# Mutating a minibinder against a TIGR04076 family protein

How does a small helical protein cover a surface that is both oily and polar? This site on a TIGR04076 family protein sets aromatic rings beside charged side chains. Burying a ring is generally favorable, but any polar group that loses its water needs a new partner.

The target sequence: MKKVRITILKTTLDKDLAKEYGVEHLGACPLMRQGQVFYADYAKPEGFCDEAWKAIYQYVFALAHGAGSDVFYYGDWIKTPGVAICSCNDGLRPVIMKLEATEEMA

The starting binder, 87 residues long: GNFFFFLFNNLRDYIIARFAEFLRQMQMDDENFYDYLEEAEEFVDELEEEVDEDDEELQELIRDMRIHLRHVRAIHEEQQARRARRR

This is the structural model for those sequences.
Amino acid sequence: MKKVRITILKTTLDKDLAKEYGVEHLGACPLMRQGQVFYADYAKPEGFCDEAWKAIYQYVFALAHGAGSDVFYYGDWIKTPGVAICSCNDGLRPVIMKLEATEEMA
Amino acid sequence: GNFFFFLFNNLRDYIIARFAEFLRQMQMDDENFYDYLEEAEEFVDELEEEVDEDDEELQELIRDMRIHLRHVRAIHEEQQARRARRR
């Protein structure tokens, strides 16, 4: 199978929702930061968030085995075939990630 | 079934899509994790029985799916052990 590159595109914080539902002084994700790059195969990469891994593992599996982005999306709202744009499961401060298969075999 | 196979235009893509759904189910529902794991293992076992032994691409996919299930199980059990230790 192919290794999958995971790029942290951005951290976020929904200020309105965080004010209403978050604890005092809730900030963006403390575990992941913009510009980090991870490479995944069968296992979660070292230092990668467990909850983010749960959210994206199905996409990692499909991309690693050569599925196109049309396996994930019924529409054509992704410009680049074979790229997935995903988030972790945190609704107040999601981390946004790009997933893409590489030419390196695992 | 056949509806999803028709949409994906080949057997390999259908198998990938079905297995990806098992991975999603196991990750989204801790309470039923082992039930979904068992279903995924049965899917892979049935597939291995039906796929031609000479089909190297599908045989490699089957091997890889079993490895994925081992890693998903290990992550789940480590998380459960961490929760137990925090008490």

All structures and effects on binding described here are computed predictions, with no laboratory measurement behind them. Each step makes one mutation in the binder and compares it with the parent sequence, the best design up to that point.

## Step 1: I16T

I16, on the binder's helix 2, rests against target F61, A62, H65 and A67. With threonine there, the design scores below the parent sequence. The model cannot place this variant reliably, but a smaller, more polar side chain plausibly covers the patch less well.

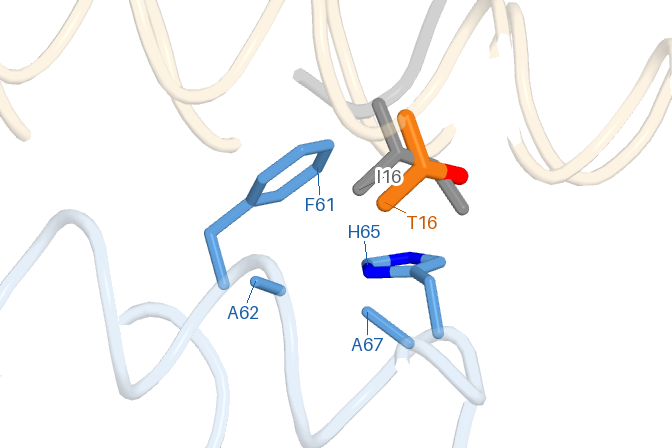
I16T beside target F61, A62, H65 and A67, with the old side chain gray, the new one orange and target residues blue. Only one of the repeated predictions is pictured each time, with dashes for its possible hydrogen bonds; a bond that most other predictions lack is treated as absent in the text.

## Step 2: F19D

Aspartate replaces F19, which lies against target F61 a turn further along the helix. The modelled interface deteriorates sharply. No dependable binding geometry emerges; the likely cost is trading an aromatic contact for a charge beside a nonpolar ring.

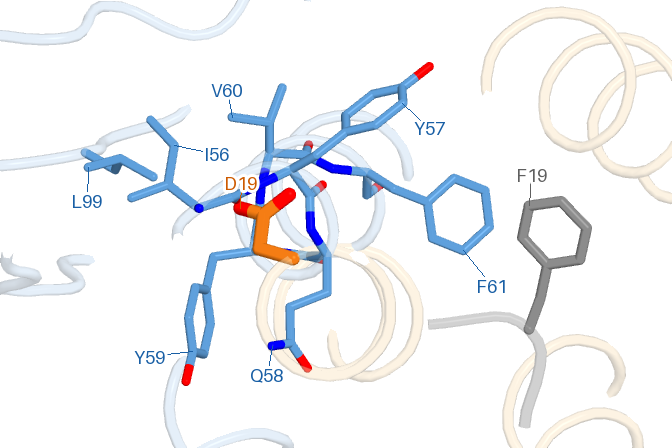
F19D laid onto the parent sequence's pose, near target Y57, Q58 and F61.

## Step 3: I75E

On helix 4, I75 only grazes target K44 and W53. Glutamate is superior by the score, and I75E joins the parent sequence.

E75 hydrogen-bonds to target W53 and the backbone of K44. Its carboxylate probably satisfies donors that isoleucine cannot. Elsewhere, binder L23 gains contact with target Y57, and binder Q79 with target D50.

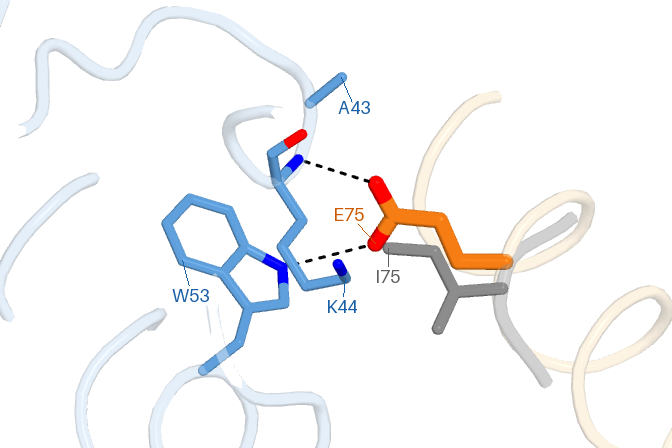
I75E with target A43, K44 and W53.

## Step 4: H68Q

H68, on helix 4, sits among target M1, Y42, Y57 and F61 and hydrogen-bonds to Y57. The glutamine variant scores below the parent sequence.

Q68 still touches target Y42 and F61 and bonds to the Y42 backbone, but gives up M1 and Y57. Binder I16 also loses target F61. New hydrogen bonds from binder L23 and Q27 do not compensate, suggesting that the histidine ring fits this aromatic cluster better than a flexible amide.

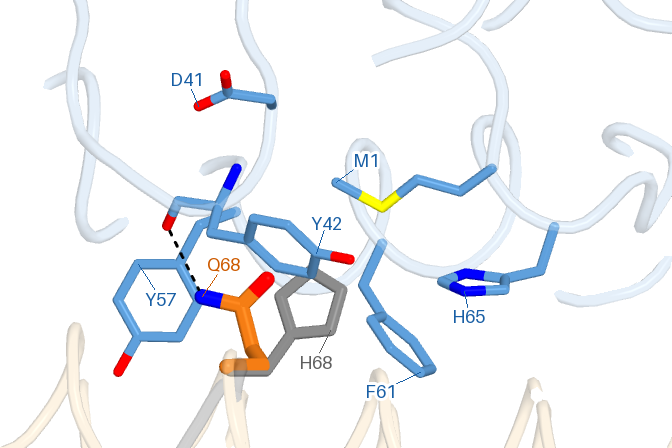
H68Q among target M1, Y42, Y57, F61 and H65.

## Step 5: V72L

V72, the helix 4 neighbor of target Y57, grows into leucine. By the score, the result is inferior. L72 meets the same tyrosine, and binder F4 picks up target Y74, so the contacts leave the decline unexplained.

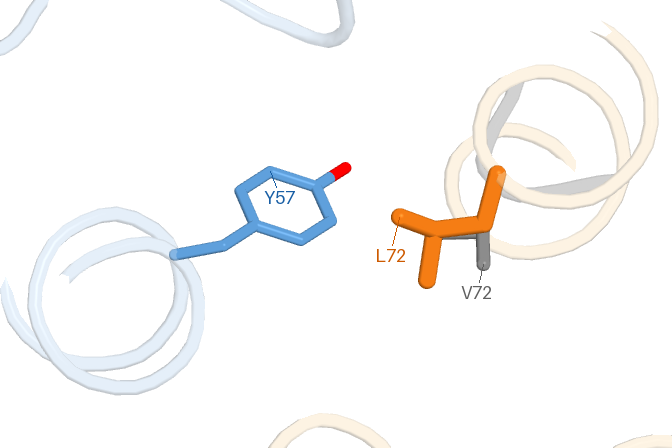
V72L next to target Y57.

## Step 6: I67L

I67 leans on target Y42 from helix 4. When its isomer leucine takes over, the modelled interface deteriorates.

L67 keeps that contact, but binder D64 loses its hydrogen bond and packing with target Y42, and target M1 now touches binder D64 in place of H68. Moving the side chain's branch point may unsettle its neighbors.

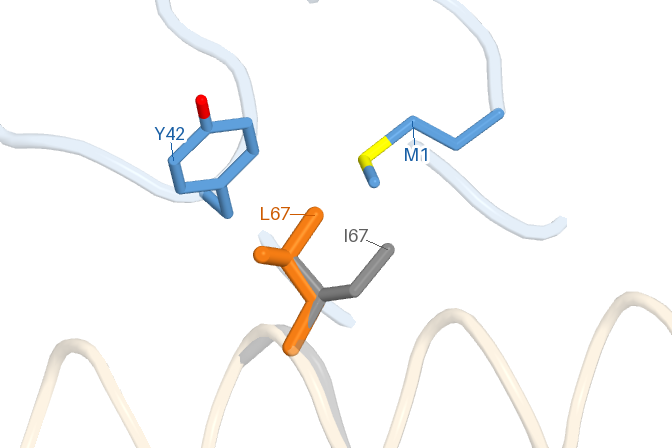
I67L with target M1 and Y42.

## Step 7: I16R

Arginine replaces I16, which in the current parent sequence covers target F61, A62 and H65. This design scores far below its parent.

R16 touches target H65 and A67 and bonds to the H65 backbone, while binder R12 loses its own bond there. The new residue seems to take over a neighbor's job while abandoning nonpolar contact with target F61 and A62.

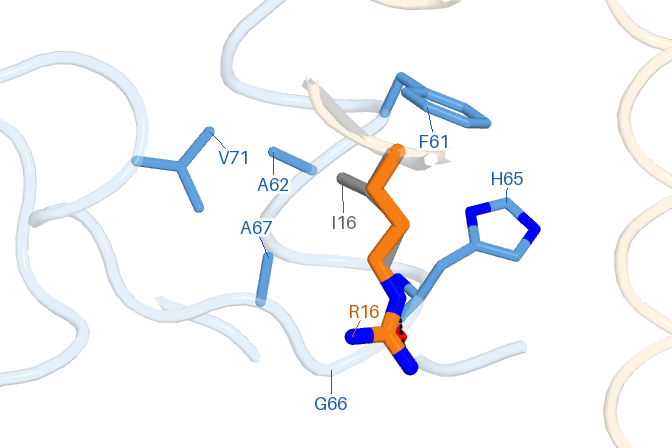
I16R near target F61, A62, H65 and A67.

## Step 8: Q79R

Q79, further along helix 4, touches target D50 and hydrogen-bonds to target K54. With arginine, the modelled interface improves, so Q79R is carried forward alongside I75E.

R79 lies against both target residues, bringing its positive charge close to the lysine's. Attraction to the aspartate and packing by the long side chain may outweigh that repulsion.

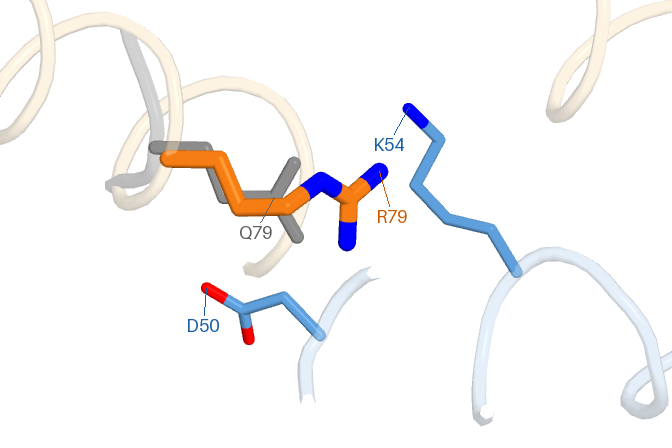
Q79R beside target D50 and K54.

## Step 9: R12Y

R12, on helix 2, hydrogen-bonds to the backbone of target H65. Tyrosine scores about level with it, and the parent sequence stands. Y12 makes the same bond, which may be why the swap is tolerated, although binder H71 loses target A43.

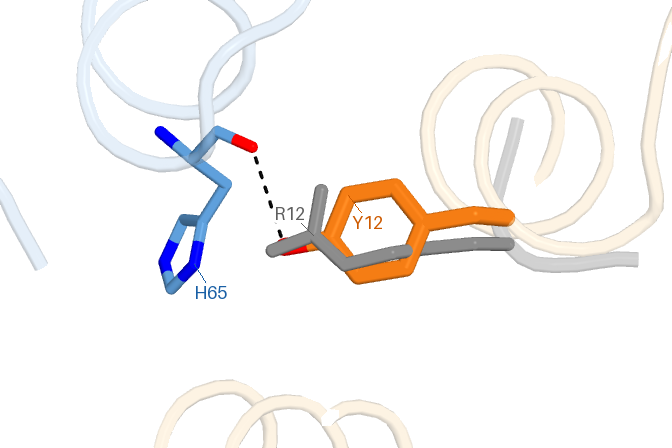
R12Y with target H65.

## Step 10: R24T

Threonine takes the place of R24, which rests on target Q58 from helix 2. The mutant is inferior by the score. T24 hardly reaches the glutamine, and binder A20 loses target F61, so side-chain length probably matters here.

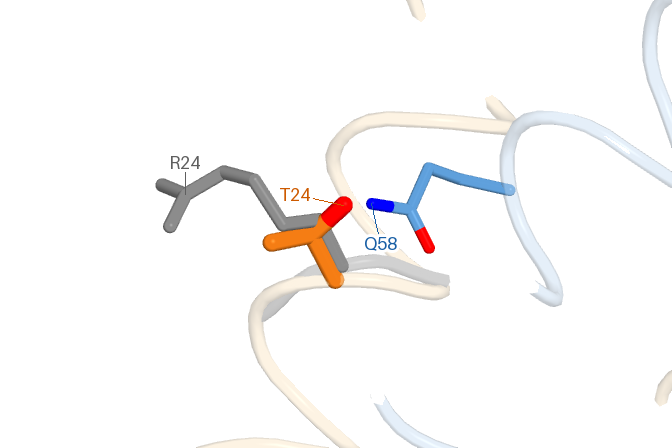
R24T next to target Q58.

## Step 11: E75D

E75 hydrogen-bonds to target W53 and the K44 backbone; aspartate offers the same charge on a chain one carbon shorter. The modelled interface deteriorates markedly.

D75 merely brushes those residues, with the hydrogen bonds gone, and binder A20 loses target F61. Together with the isoleucine comparison, this suggests that the carboxylate helps only when it reaches its partners.

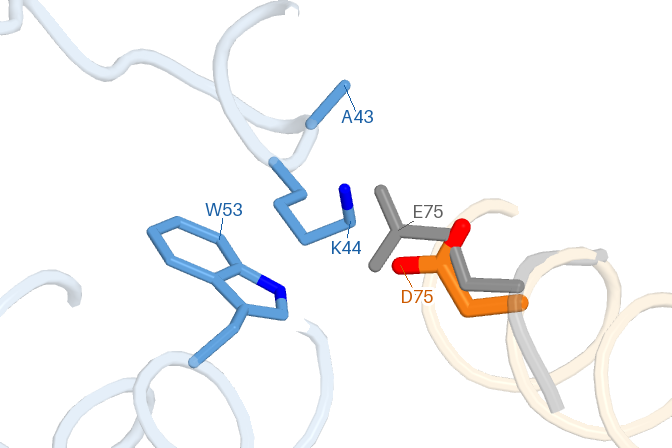
E75D with target A43, K44 and W53.

## Step 12: D64L

D64, on helix 4, contacts target Y42 and H65 and hydrogen-bonds to the tyrosine. Leucine here scores below the parent sequence.

L64 retains only the histidine contact. Binder A20 and L61 also lose target F61, and binder H71 loses target A43. Leucine's side chain cannot accept a hydrogen bond, which may remove an anchor that helps seat both helices.

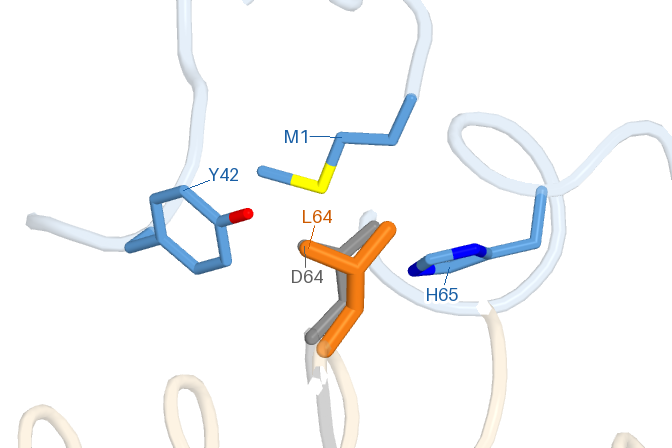
D64L among target M1, Y42 and H65.

## Step 13: I16V

Valine trims one carbon from I16, which spans target F61, A62, H65 and A67. The score marks the variant as inferior.

V16 reaches only target F61 and A62, and binder L61 loses target F61. Taking threonine and arginine into account, this position appears to need both nonpolar character and enough bulk to span the patch.

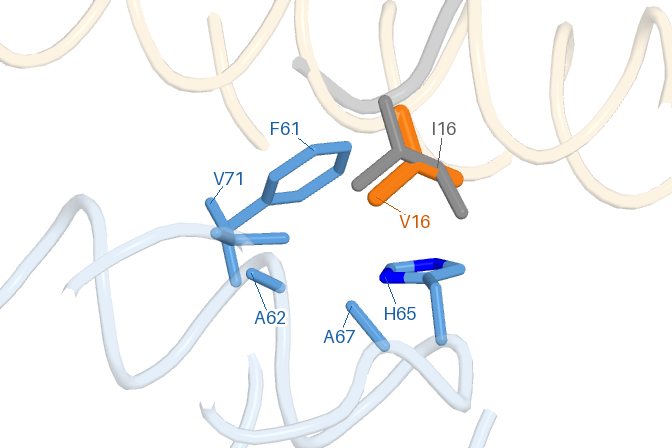
I16V beside target F61, A62, H65 and A67.

## Step 14: R63T

R63, on helix 4, has no lasting contact with the target. Changing it to threonine leaves the score essentially unchanged, and arginine stays. Binder H71 loses target A43, but T63 finds no regular partner either, consistent with a position outside the interface.

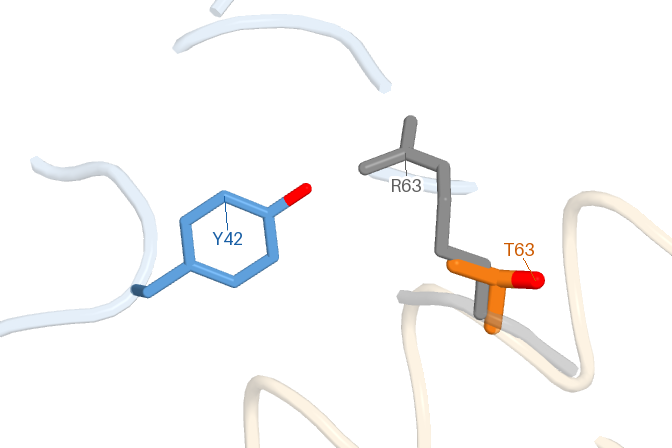
R63T shown with target Y42.

## Step 15: Q27M

Q27, on helix 2, lies against target K54. The methionine variant scores above its parent and becomes the new parent sequence.

M27 keeps the lysine contact and adds target Y57. A flexible, nonpolar side chain plausibly suits both the lysine's hydrocarbon stem and the tyrosine ring.

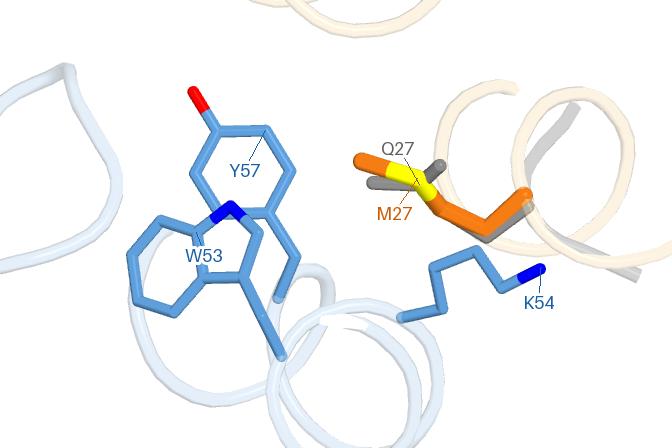
Q27M near target W53, K54 and Y57.

## Step 16: R12Y

With M27 in place, tyrosine again replaces R12, the hydrogen-bond partner of target H65's backbone. The score is much the same, and R12 is retained. Y12 preserves the bond, suggesting that either donor can serve.

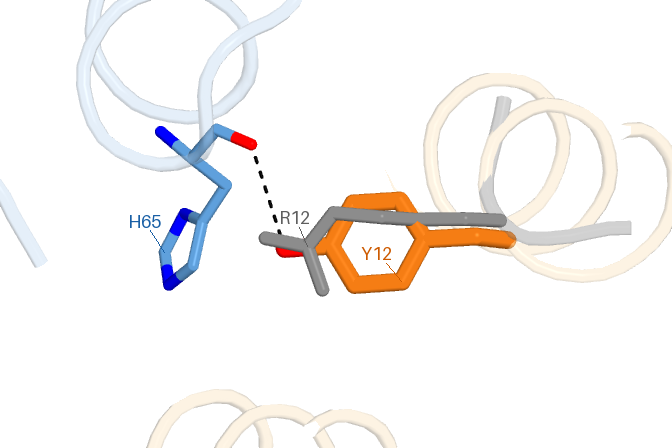
R12Y beside target H65.

## Step 17: R79E

Glutamate reverses the charge of R79, which touches target D50 and K54. The modelled interface deteriorates.

E79 forms a salt bridge with target K54, and binder H68 gains packing on target Y57, but the new carboxylate sits near target E51. With target D50 also close by, an acidic neighborhood could explain why arginine outscores both glutamine and glutamate.

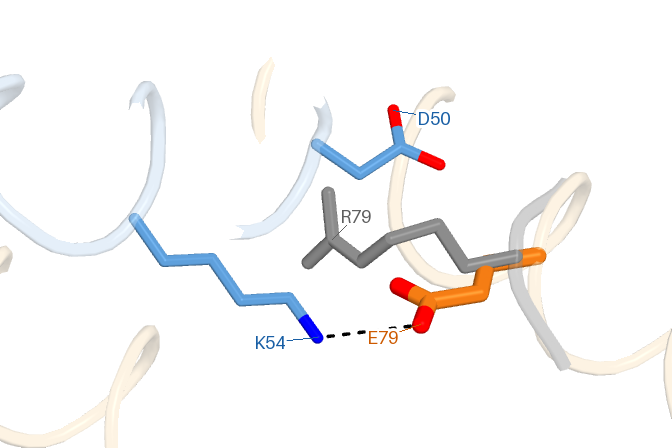
R79E with target D50 and K54.

## I75E + Q79R + Q27M

The best design overall carries these three mutations. It scores far above the start, and its interface is predicted with confidence.

Its sequence: GNFFFFLFNNLRDYIIARFAEFLRQMMMDDENFYDYLEEAEEFVDELEEEVDEDDEELQELIRDMRIHLRHVRAEHEERQARRARRR

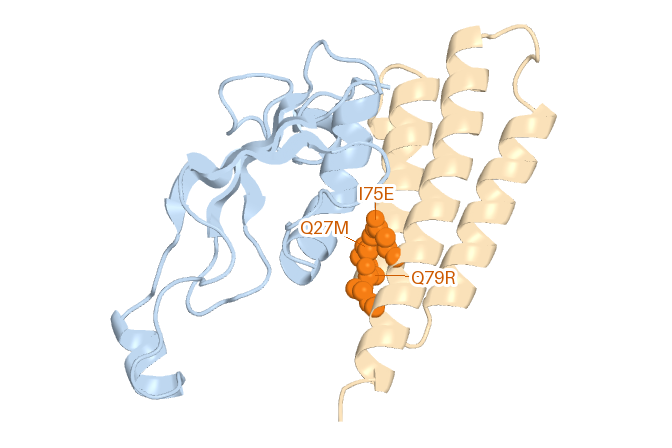
The final complex, with the target pale blue, the binder pale orange and the side chains of I75E + Q79R + Q27M as orange spheres.

## What this target wants from a binder

The predictions favor a nonpolar face on helix 2. Binder I16, F19, A20 and L23 gather around target F61, and M27 extends that face to target K54 and Y57. At its edges, the model prefers long arginine to threonine at position 24 and accepts either arginine or tyrosine as the donor at 12.

On helix 4, they favor well-placed polar groups: aspartate at 64 for target Y42, histidine at 68 for the aromatic cluster, glutamate at 75 for target W53 and the K44 backbone, and arginine at 79 beside target D50. Isoleucine at 67 and valine at 72 are each preferred to leucine.

The largest predicted penalties come from putting charge at binder positions 16 or 19 and from shortening E75. Smaller side chains at 16, leucine at 64 and glutamate at 79 are also disfavored, the last despite its modelled salt bridge.